A binder at this site has to fit a largely helical surface where aliphatic and aromatic side chains lie among charged and polar ones, covering the oily parts without stranding the polar groups. The target is an arginine transporter from Loktanella, possibly a single domain of it, and the binder is a nanobody.

Target sequence: MRIIFLGLALVTLNSCGAGVRGEMGKACMASGRSAANSALCSCVQKTANGTLTNRDQKLASTFFEDPQKAQDIRQSDSSTHEAFWTRYRKFTGQAERSCR

Starting nanobody: DVQLVESGGGLVQAGGSLRLSCAASGFTFSNYMMYWGRQAPGKGREWVSGISPDGSFTAYASSVKGRFTISRDNAKNTLYLQMNNLKPEDTALYYCVKPKSALSILRLYDYRSFYWGQGTQVTVSS

Here is the predicted structure of the unmutated complex.
Amino acid sequence: MRIIFLGLALVTLNSCGAGVRGEMGKACMASGRSAANSALCSCVQKTANGTLTNRDQKLASTFFEDPQKAQDIRQSDSSTHEAFWTRYRKFTGQAERSCR
Amino acid sequence: DVQLVESGGGLVQAGGSLRLSCAASGFTFSNYMMYWGRQAPGKGREWVSGISPDGSFTAYASSVKGRFTISRDNAKNTLYLQMNNLKPEDTALYYCVKPKSALSILRLYDYRSFYWGQGTQVTVSS
């Protein structure tokens, strides 16, 4: 009995990012909008999943704890940061068009 | 109209403290994440700190973390910045900042996605 429960629980907990609840969606909810914002912020998270890698989303989540980091990366000459920035602008542009 | 009026700036010696205030009006203050930003002489604007609508989440630039404390009083529509252990590099015009929309917080790289107040001057002498 106990062994069967552990197997099932592990499978459900391992489904894609569920333990994190989506970093971008959490940031969107921090804006303090009403319950209608849950639908908006879910759209933002879905858009992030389609335009940003998991590594991109982890990096972007740090902008909420250190807002100056977004500007620092925008200004970076690193090719890795320039590539991230191209994807990030695509993400924010698509979110603004799709998640009104 | 959105209005953001900062106060509490001044001249202080290094190691000193100041408390900035921002009186907000023209919107439902308690619904919005709010920020402090600053601009040093001859430099671009930079972010200092942010706070969630209910005050439960705070954010800080690495250069000020541990020295500055953001807070808000939603009953008074007022945003605060307690600045301790001030350094000459903290010399700047300090701005109260409001997102223009719910999605503006994704665009922290674009200051035009935000309303900025007129600012209050902080000068830290060595």
């Amino acid at each position: 009995m106990r062994i069967i429960f552990l197997g099932l629980a592990l499978v459900t907990l391992n489904s894609c990012g569920a333990g994190v609840r989506g970093e971008m969606g959490k940031a969107c909810m921090a804006s303090g909008r009403s319950a209608a914002n849950s639908a908006l912020c879910s759209c933002v998270q879905k858009t992030a999943n389609g335009t940003l890698t998991n590594r991109d989303q982890k990096l972007a989540s740090t902008f909420f704890e250190d807002p100056q980091k977004a500007q620092d990366i925008r200004q970076s000459d690193s090719s890795t940061h320039e590539a991230f920035w191209t994807r990030y602008r695509k993400f924010t542009g698509q979110a603004e068009r799709s998640c009104r | 109209d959105v209005q953001l009026v900062e106060s509490g700036g001044g001249l202080v010696q290094a190691g000193g403290s100041l408390r900035l205030s921002c009186a907000a009006s023209g919107f439902t203050f308690s619904n919005y994440m709010m920020y402090w930003g600053r601009q040093a002489p001859g430099k671009g604007r930079e972010w200092v700190s942010g706070i969630s609508p209910d005050g439960s989440f705070t954010a800080y630039a690495s250069s000020v973390k541990g020295r500055f404390t953001i807070s808000r009083d939603n009953a008074k529509n007022t945003l605060y910045l307690q600045m301790n252990n001030l350094k000459p590099e903290d010399t700047a015009l300090y701005y109260c900042v409001k997102p223009k929309s719910a999605l503006s917080i994704l665009r922290l790289y674009d200051y035009r996605s935000f309303y900025w107040g007129q600012g209050t001057q902080v000068t830290v002498s060595s």

All structures and outcomes here are computed predictions, plausible but untested by experiment. Numbering runs sequentially along each chain, not by an antibody scheme. Each step mutates the template, meaning the best binder so far.

Step 1 changes Asn31 to Arg, Ser52 to Ile and Leu106 to Thr. Asn31 and Ser52 graze target Arg33 and Ala30 respectively, while Leu106, in CDR3, rests against target Val44, Phe64 and Phe91. The predicted outcome is a large decline in binding. Arg31 finds no steady partner and Ile52 meets target Ala30 and Ser31, but Thr106 keeps only the backbone hydrogen bond to target Tyr88. Lost hydrophobic contact is a likely contributor.

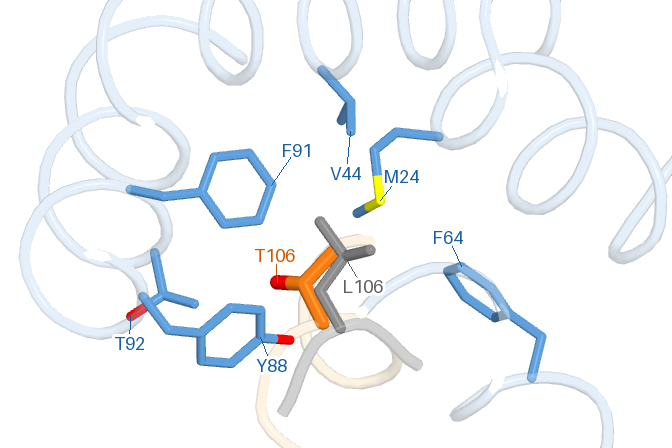
Leu106 to Thr, with the old side chain gray, the new one orange, and target residues including Val44, Phe64 and Phe91 blue. The close-ups each come from a single predicted structure, whose polar contacts are dashed; only those that persist from model to model count as bonds in the text.

Step 2 mutates only Ser52 to Phe, in CDR2 at the edge of target Ala30. The mutation is classed as affinity-reducing in the model. The ring settles on Ala30 and binder Asp54 gains a salt bridge to target Arg33, but binder Pro53 and Phe57 lose target Gly32 and Phe64 respectively. In this template, the bulk seems to displace its neighbours.

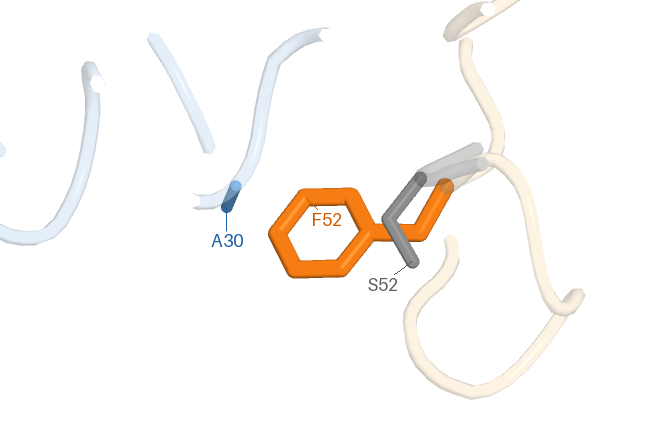
Ser52 to Phe beside target Ala30.

Step 3 pairs Ser52 to Phe with Tyr109 to Asp. The tyrosine lies against target Arg74, Trp85 and Tyr88 and hydrogen-bonds to Thr92. Predicted binding suffers. Phe52 again meets target Ala30, while Asp109 keeps Arg74 and Trp85 but loses Tyr88 and Thr92. Either mutation could contribute.

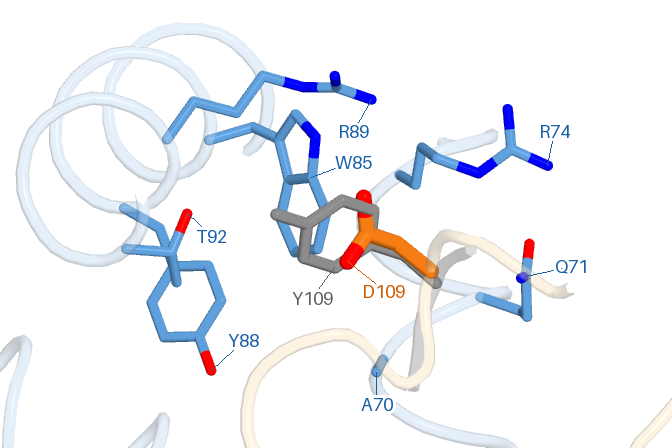
Tyr109 to Asp among target Arg74, Trp85, Tyr88 and Thr92.

Step 4 changes Tyr109 to Gly, removing that same ring alone. Binding afterwards is expected to be much weaker. Gly109 makes just a backbone hydrogen bond to target Arg74, and binder Leu106 loses target Phe64. Lost packing and a floppier loop are plausible causes.

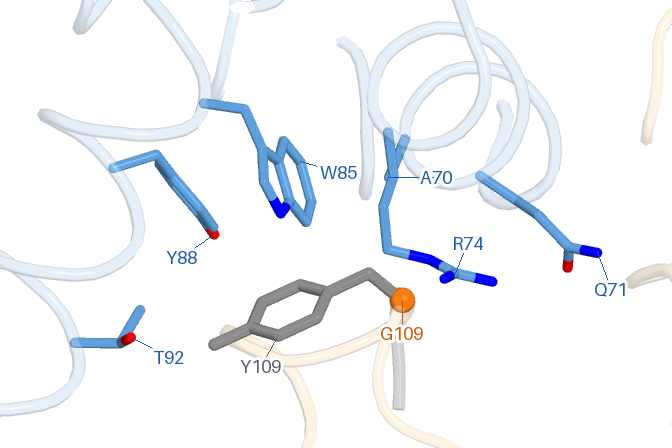
Tyr109 to Gly with target Gln71, Arg74, Trp85 and Tyr88.

Step 5 combines Tyr32 to Ile, Ala59 to Met and Tyr109 to Ser, whose old side chains touch target Arg33, Glu65 and the Trp85 patch respectively. The modelled nanobody now binds less readily. Ile32 loses contact, Met59 reaches target Phe64 and Pro67, and Ser109 sits against target Ala70, Arg74 and Trp85. The new contacts apparently fail to repay the loss of the tyrosines.

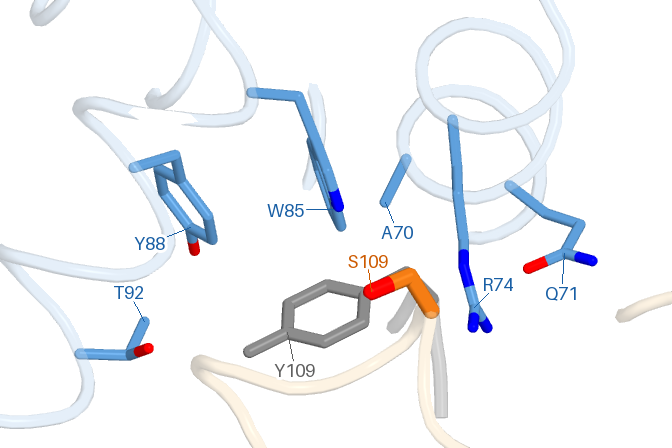
Tyr109 to Ser near target Ala70, Arg74 and Trp85.

Step 6 joins Ser52 to Phe with Phe57 to Arg, replacing a ring that leans on target Phe64 and Glu65. The computed result is a decline in binding. Phe52 covers target Ala30 and Ser31, and Arg57 forms a salt bridge with Glu65. However, binder Tyr60 loses its backbone hydrogen bond to that glutamate, which may offset the gain.

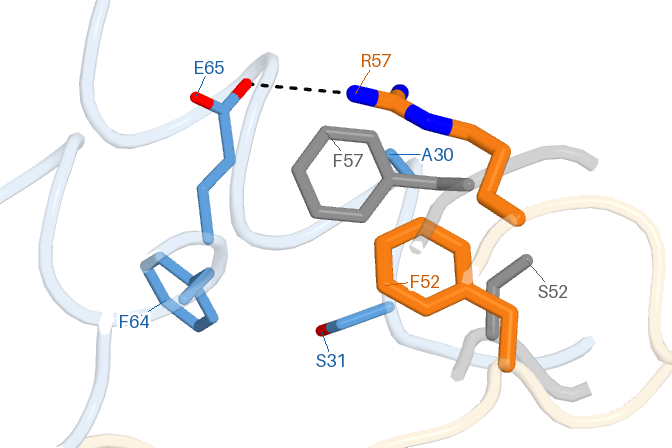
Phe57 to Arg and Ser52 to Phe with target Ala30, Ser31, Phe64 and Glu65.

Step 7 changes Phe57 to His, Leu106 to Glu and Tyr109 to Asn, residues that between them touch target Phe64, Phe91 and Trp85. The set is predicted to be strongly affinity-reducing. No reliable bound arrangement emerges, so contacts cannot explain the result, though burying a glutamate among nonpolar groups is generally costly.

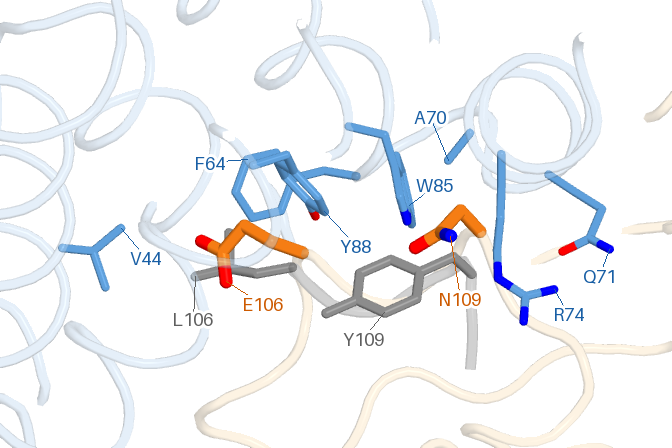
Tyr109 to Asn and Leu106 to Glu with target Val44, Phe64, Trp85 and Tyr88.

Step 8 mutates Ile105 to Val and Leu106 to Phe, both in contact with target Phe64. Predicted binding is essentially unaffected, and the template stays. Val105 meets target Ser31, and Phe106 extends to target Met24 and Cys28, but neither holds Phe64. The gains and losses may cancel.

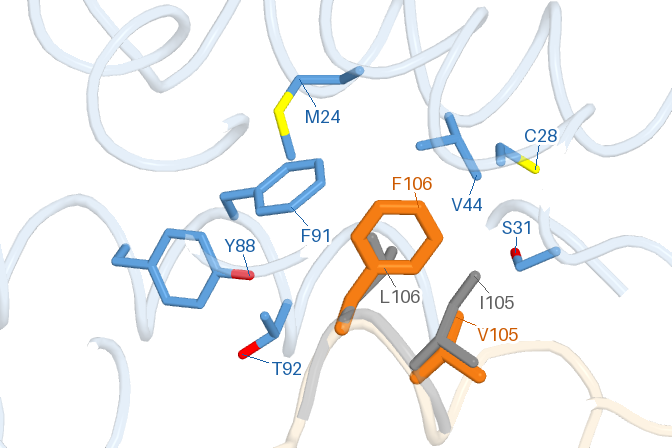
Leu106 to Phe and Ile105 to Val with target Met24, Cys28, Ser31 and Phe91.

Step 9 introduces Pro53 to Gln, Phe57 to His and Ser101 to Trp. Pro53 touches target Gly32, Phe57 touches target Phe64 and Glu65, and Ser101 has no regular partner. Modelled binding is much weaker. Gln53 hydrogen-bonds to target Ser34, His57 skims target Arg33 and Trp101 meets target Glu96. The nanobody shifts and loses the Tyr60 backbone bond, which probably costs more than these contacts supply.

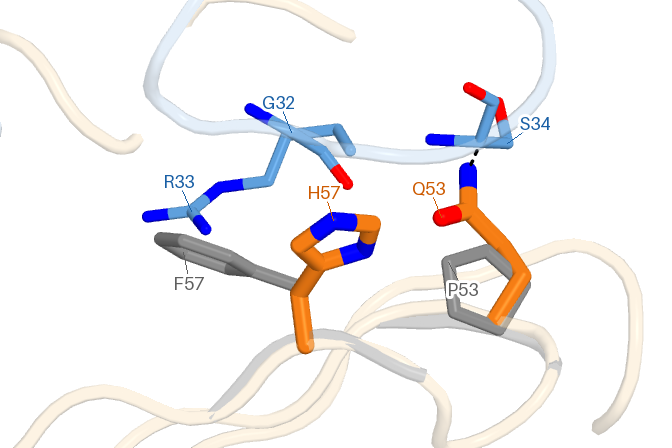
Pro53 to Gln and Phe57 to His near target Gly32, Arg33 and Ser34, with the old binder overlaid on the new pose.

Step 10 changes Leu106 to Val and Tyr109 to Thr, in the target's Val44 pocket and Trp85 patch respectively. The nanobody is expected to bind far less readily. Val106 touches target Phe91 and Thr92 but misses Val44 and Phe64, and Thr109 touches only target Gln71 and Trp85. The shorter side chains probably underfill the site.

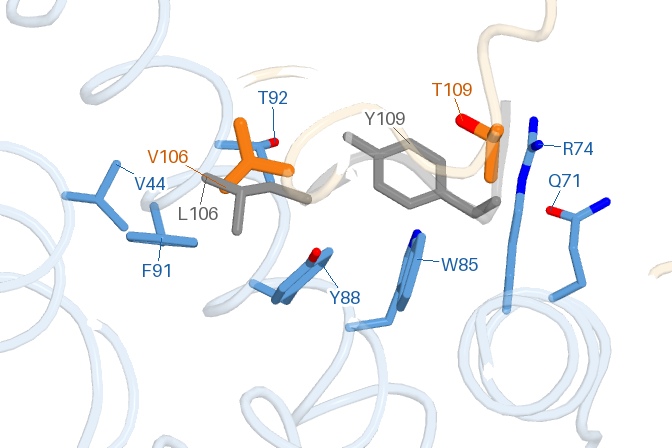
Leu106 to Val and Tyr109 to Thr with target Val44, Trp85 and Phe91.

Step 11 mutates Leu103 to Gln, Arg107 to Asn and Leu108 to Met. The first two contact target Glu96, the arginine through a salt bridge, and Leu108 touches target Phe63 and Pro67. The prediction is a steep decline in binding. Gln103 hydrogen-bonds to the backbone of target Cys99 and Asn107 to target Thr92, while Met108 retains only Pro67. The binder moves and Tyr60 loses its bond, suggesting a poorer overall fit.

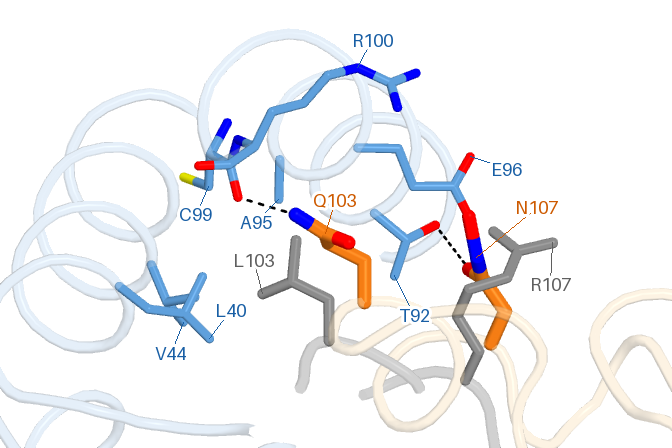
Leu103 to Gln and Arg107 to Asn with target Thr92, Glu96 and Cys99.

Step 12 combines Phe57 to Leu with Arg107 to Gln, replacing the ring on target Phe64 and the charge paired with target Glu96. The model classes this as strongly affinity-reducing. Leu57 has no lasting contact, and Gln107 holds Glu96 by a hydrogen bond alone. Either loss could be responsible.

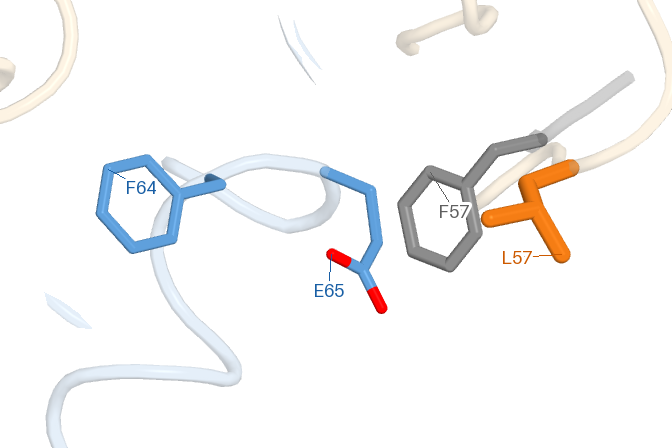
Phe57 to Leu beside target Phe64 and Glu65.

Step 13 changes Ser52 to Phe, Ala102 to Leu and Leu106 to Phe. Ser52 brushes target Ala30, Ala102 brushes target Arg33 and Leu40, and Leu106 occupies the Val44 pocket. Predicted binding improves, and this design becomes the template. Phe52 covers target Ala30 and Ser31, Leu102 reaches target Cys28, Ser31 and Leu40, and Phe106 adds target Met24 and Cys28 while keeping Phe64. Neither phenylalanine brings a gain in earlier steps, so Leu102 or the joint packing of all three may be the cause.

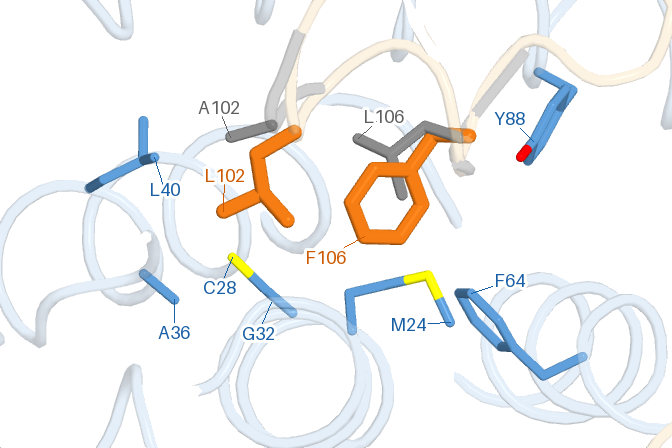
Leu106 to Phe and Ala102 to Leu with target Met24, Cys28, Leu40 and Phe64.

Step 14 mutates Asp54 to Gly, a CDR2 residue in glancing contact with target Arg33. Computed binding is stronger, and the mutation is carried forward. Gly54 touches Arg33 just as lightly, and binder Leu108 loses its backbone bond to target Gln71, so the contacts do not explain the gain. Glycine may ease the loop's turn.

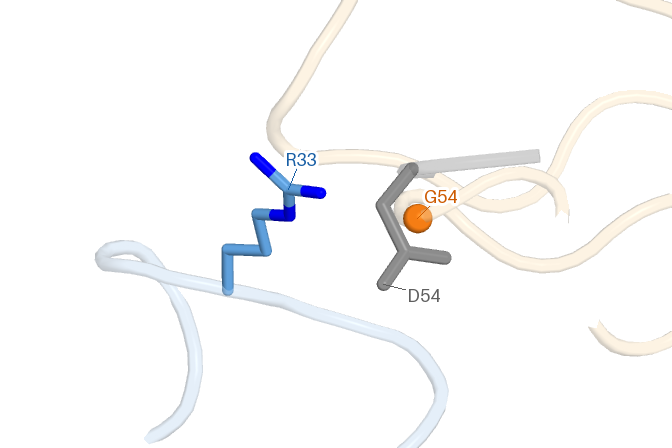
Asp54 to Gly beside target Arg33.

Step 15 introduces Pro53 to Leu, Gly54 to Val and Arg107 to Gly. In this template Pro53 rests on target Ser31 and Arg33, Gly54 grazes Arg33, and Arg107 lies along target Thr92. The nanobody is predicted to bind much less readily. Leu53 touches target Gly32 and Arg33, Val54 adds nothing, and Gly107 only skims target Tyr88. A strained CDR2 or the missing arginine could account for it.

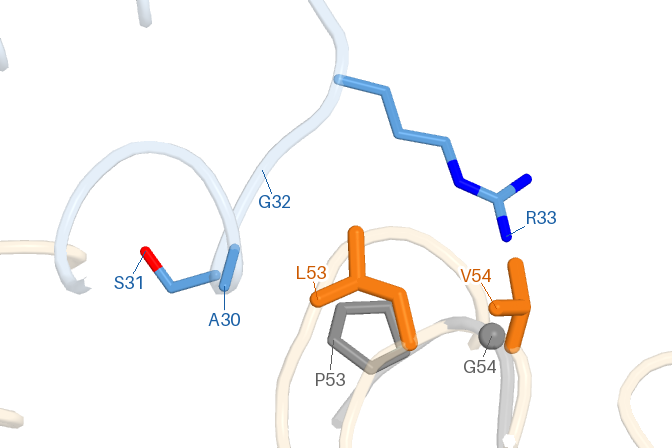
Pro53 to Leu and Gly54 to Val with target Ser31, Gly32 and Arg33.

Step 16 changes Ser30 to Trp and Tyr109 to Ala. Ser30 scarcely reaches target Arg33, while Tyr109 contacts target Arg74, Trp85, Tyr88 and Thr92. The modelled outcome is little change in binding, and the template stands. Trp30 lies against Arg33, and Ala109 keeps Arg74 and Trp85. The tryptophan may compensate, or this template may depend less on the tyrosine.

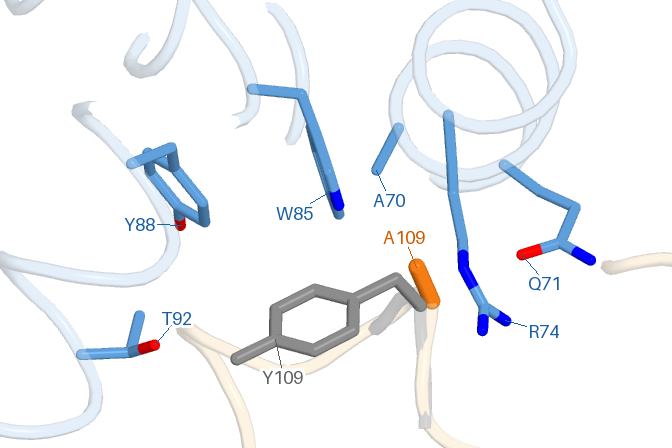
Tyr109 to Ala with target Arg74, Trp85, Tyr88 and Thr92.

Step 17 mutates Tyr32 to Ala, at the fringe of target Ser31, and Leu103 to Ile, against target Leu40. The pair is predicted to be affinity-neutral and is not kept. Ala32 still grazes Ser31, and Ile103 loosely contacts Leu40 and its surroundings, suggesting that both positions have some latitude.

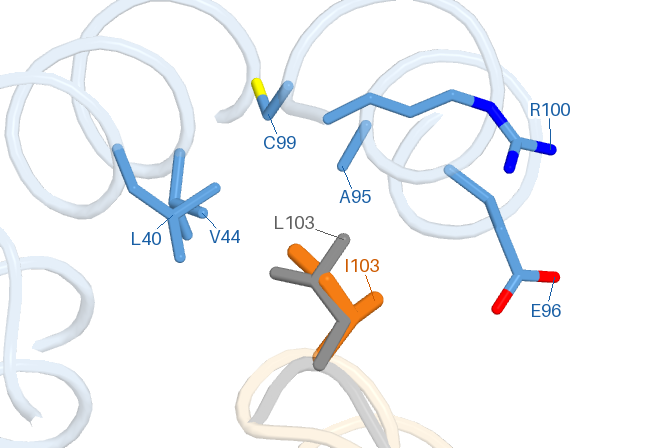
Leu103 to Ile near target Leu40, Val44 and Glu96.

Step 18 combines Phe57 to Arg with Ile105 to Val. Phe57 by now has no stable contact, and Ile105 touches target Ser31 and Phe64. Binding improves in the model, and both mutations enter the template. Val105 keeps those partners, Arg57 brushes target Ala30 and Phe64, and binder Met33 and Pro53 gain target Phe64 and Gly32 respectively. Replacing an idle ring or trimming position 105 may let the neighbours settle closer.

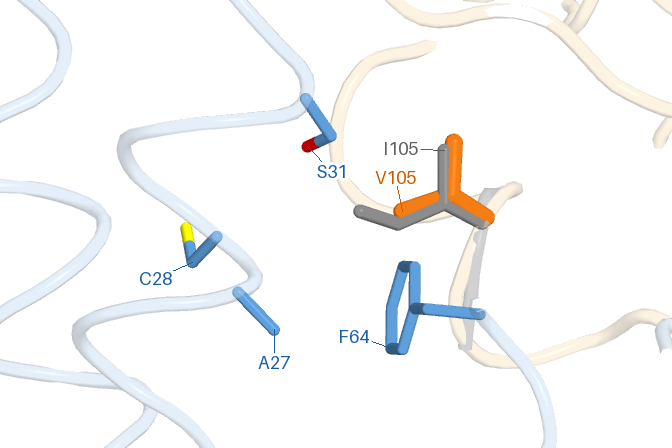
Ile105 to Val with target Ala27, Cys28, Ser31 and Phe64.

Step 19 changes Phe52 to Leu and Leu102 to Phe. Phe52 spans target Ala30, Ser31 and Phe64, and Leu102 sits on target Leu40. Predicted binding is much weaker. Leu52 keeps only Ala30, Phe102 trades Leu40 for target Gly32, and binder Tyr35 loses target Pro67. Shape appears to matter here beyond hydrophobicity.

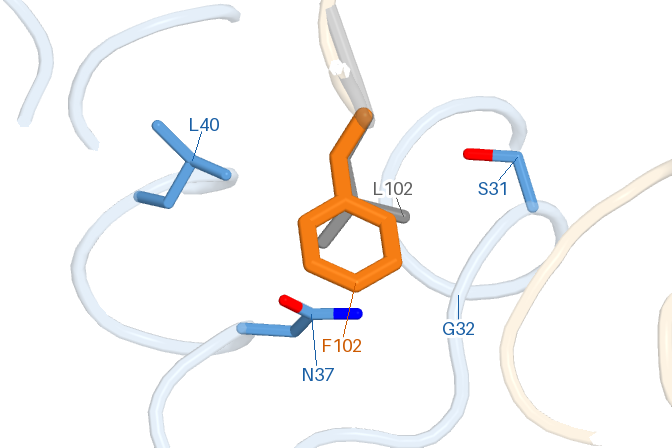
Leu102 to Phe with target Ser31, Gly32, Asn37 and Leu40.

The best design is that of step 18, predicted to bind far better than the start. It carries Ser52 to Phe, Asp54 to Gly, Phe57 to Arg, Ala102 to Leu, Ile105 to Val and Leu106 to Phe.

Final nanobody: DVQLVESGGGLVQAGGSLRLSCAASGFTFSNYMMYWGRQAPGKGREWVSGIFPGGSRTAYASSVKGRFTISRDNAKNTLYLQMNNLKPEDTALYYCVKPKSLLSVFRLYDYRSFYWGQGTQVTVSS

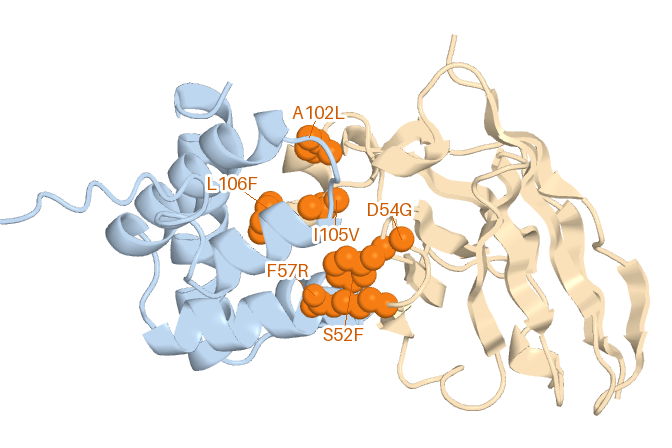
The final complex, with the target pale blue, the binder pale orange, and side chains that differ from the start as orange spheres.

The predictions favor a large hydrophobic side chain at binder position 106, facing target Met24, Cys28, Val44, Phe64 and Phe91. Phenylalanine does best there in company with Leu102 against target Leu40 and Phe52 over target Ala30 and Ser31. With that set in place, they favor Gly54, and Arg57 together with Val105. The interface also rests on binder Tyr109 against target Arg74, Trp85 and Tyr88, Arg107 along target Thr92, Pro53 by target Gly32, Trp47 and Leu108 on target Pro67, and the Tyr60 backbone bond to target Glu65. The predictions disfavor glycine at 109, Phe52 on its own, and combinations that put small or polar residues at 106, replace Arg107 or Pro53, or swap the shapes at 52 and 102.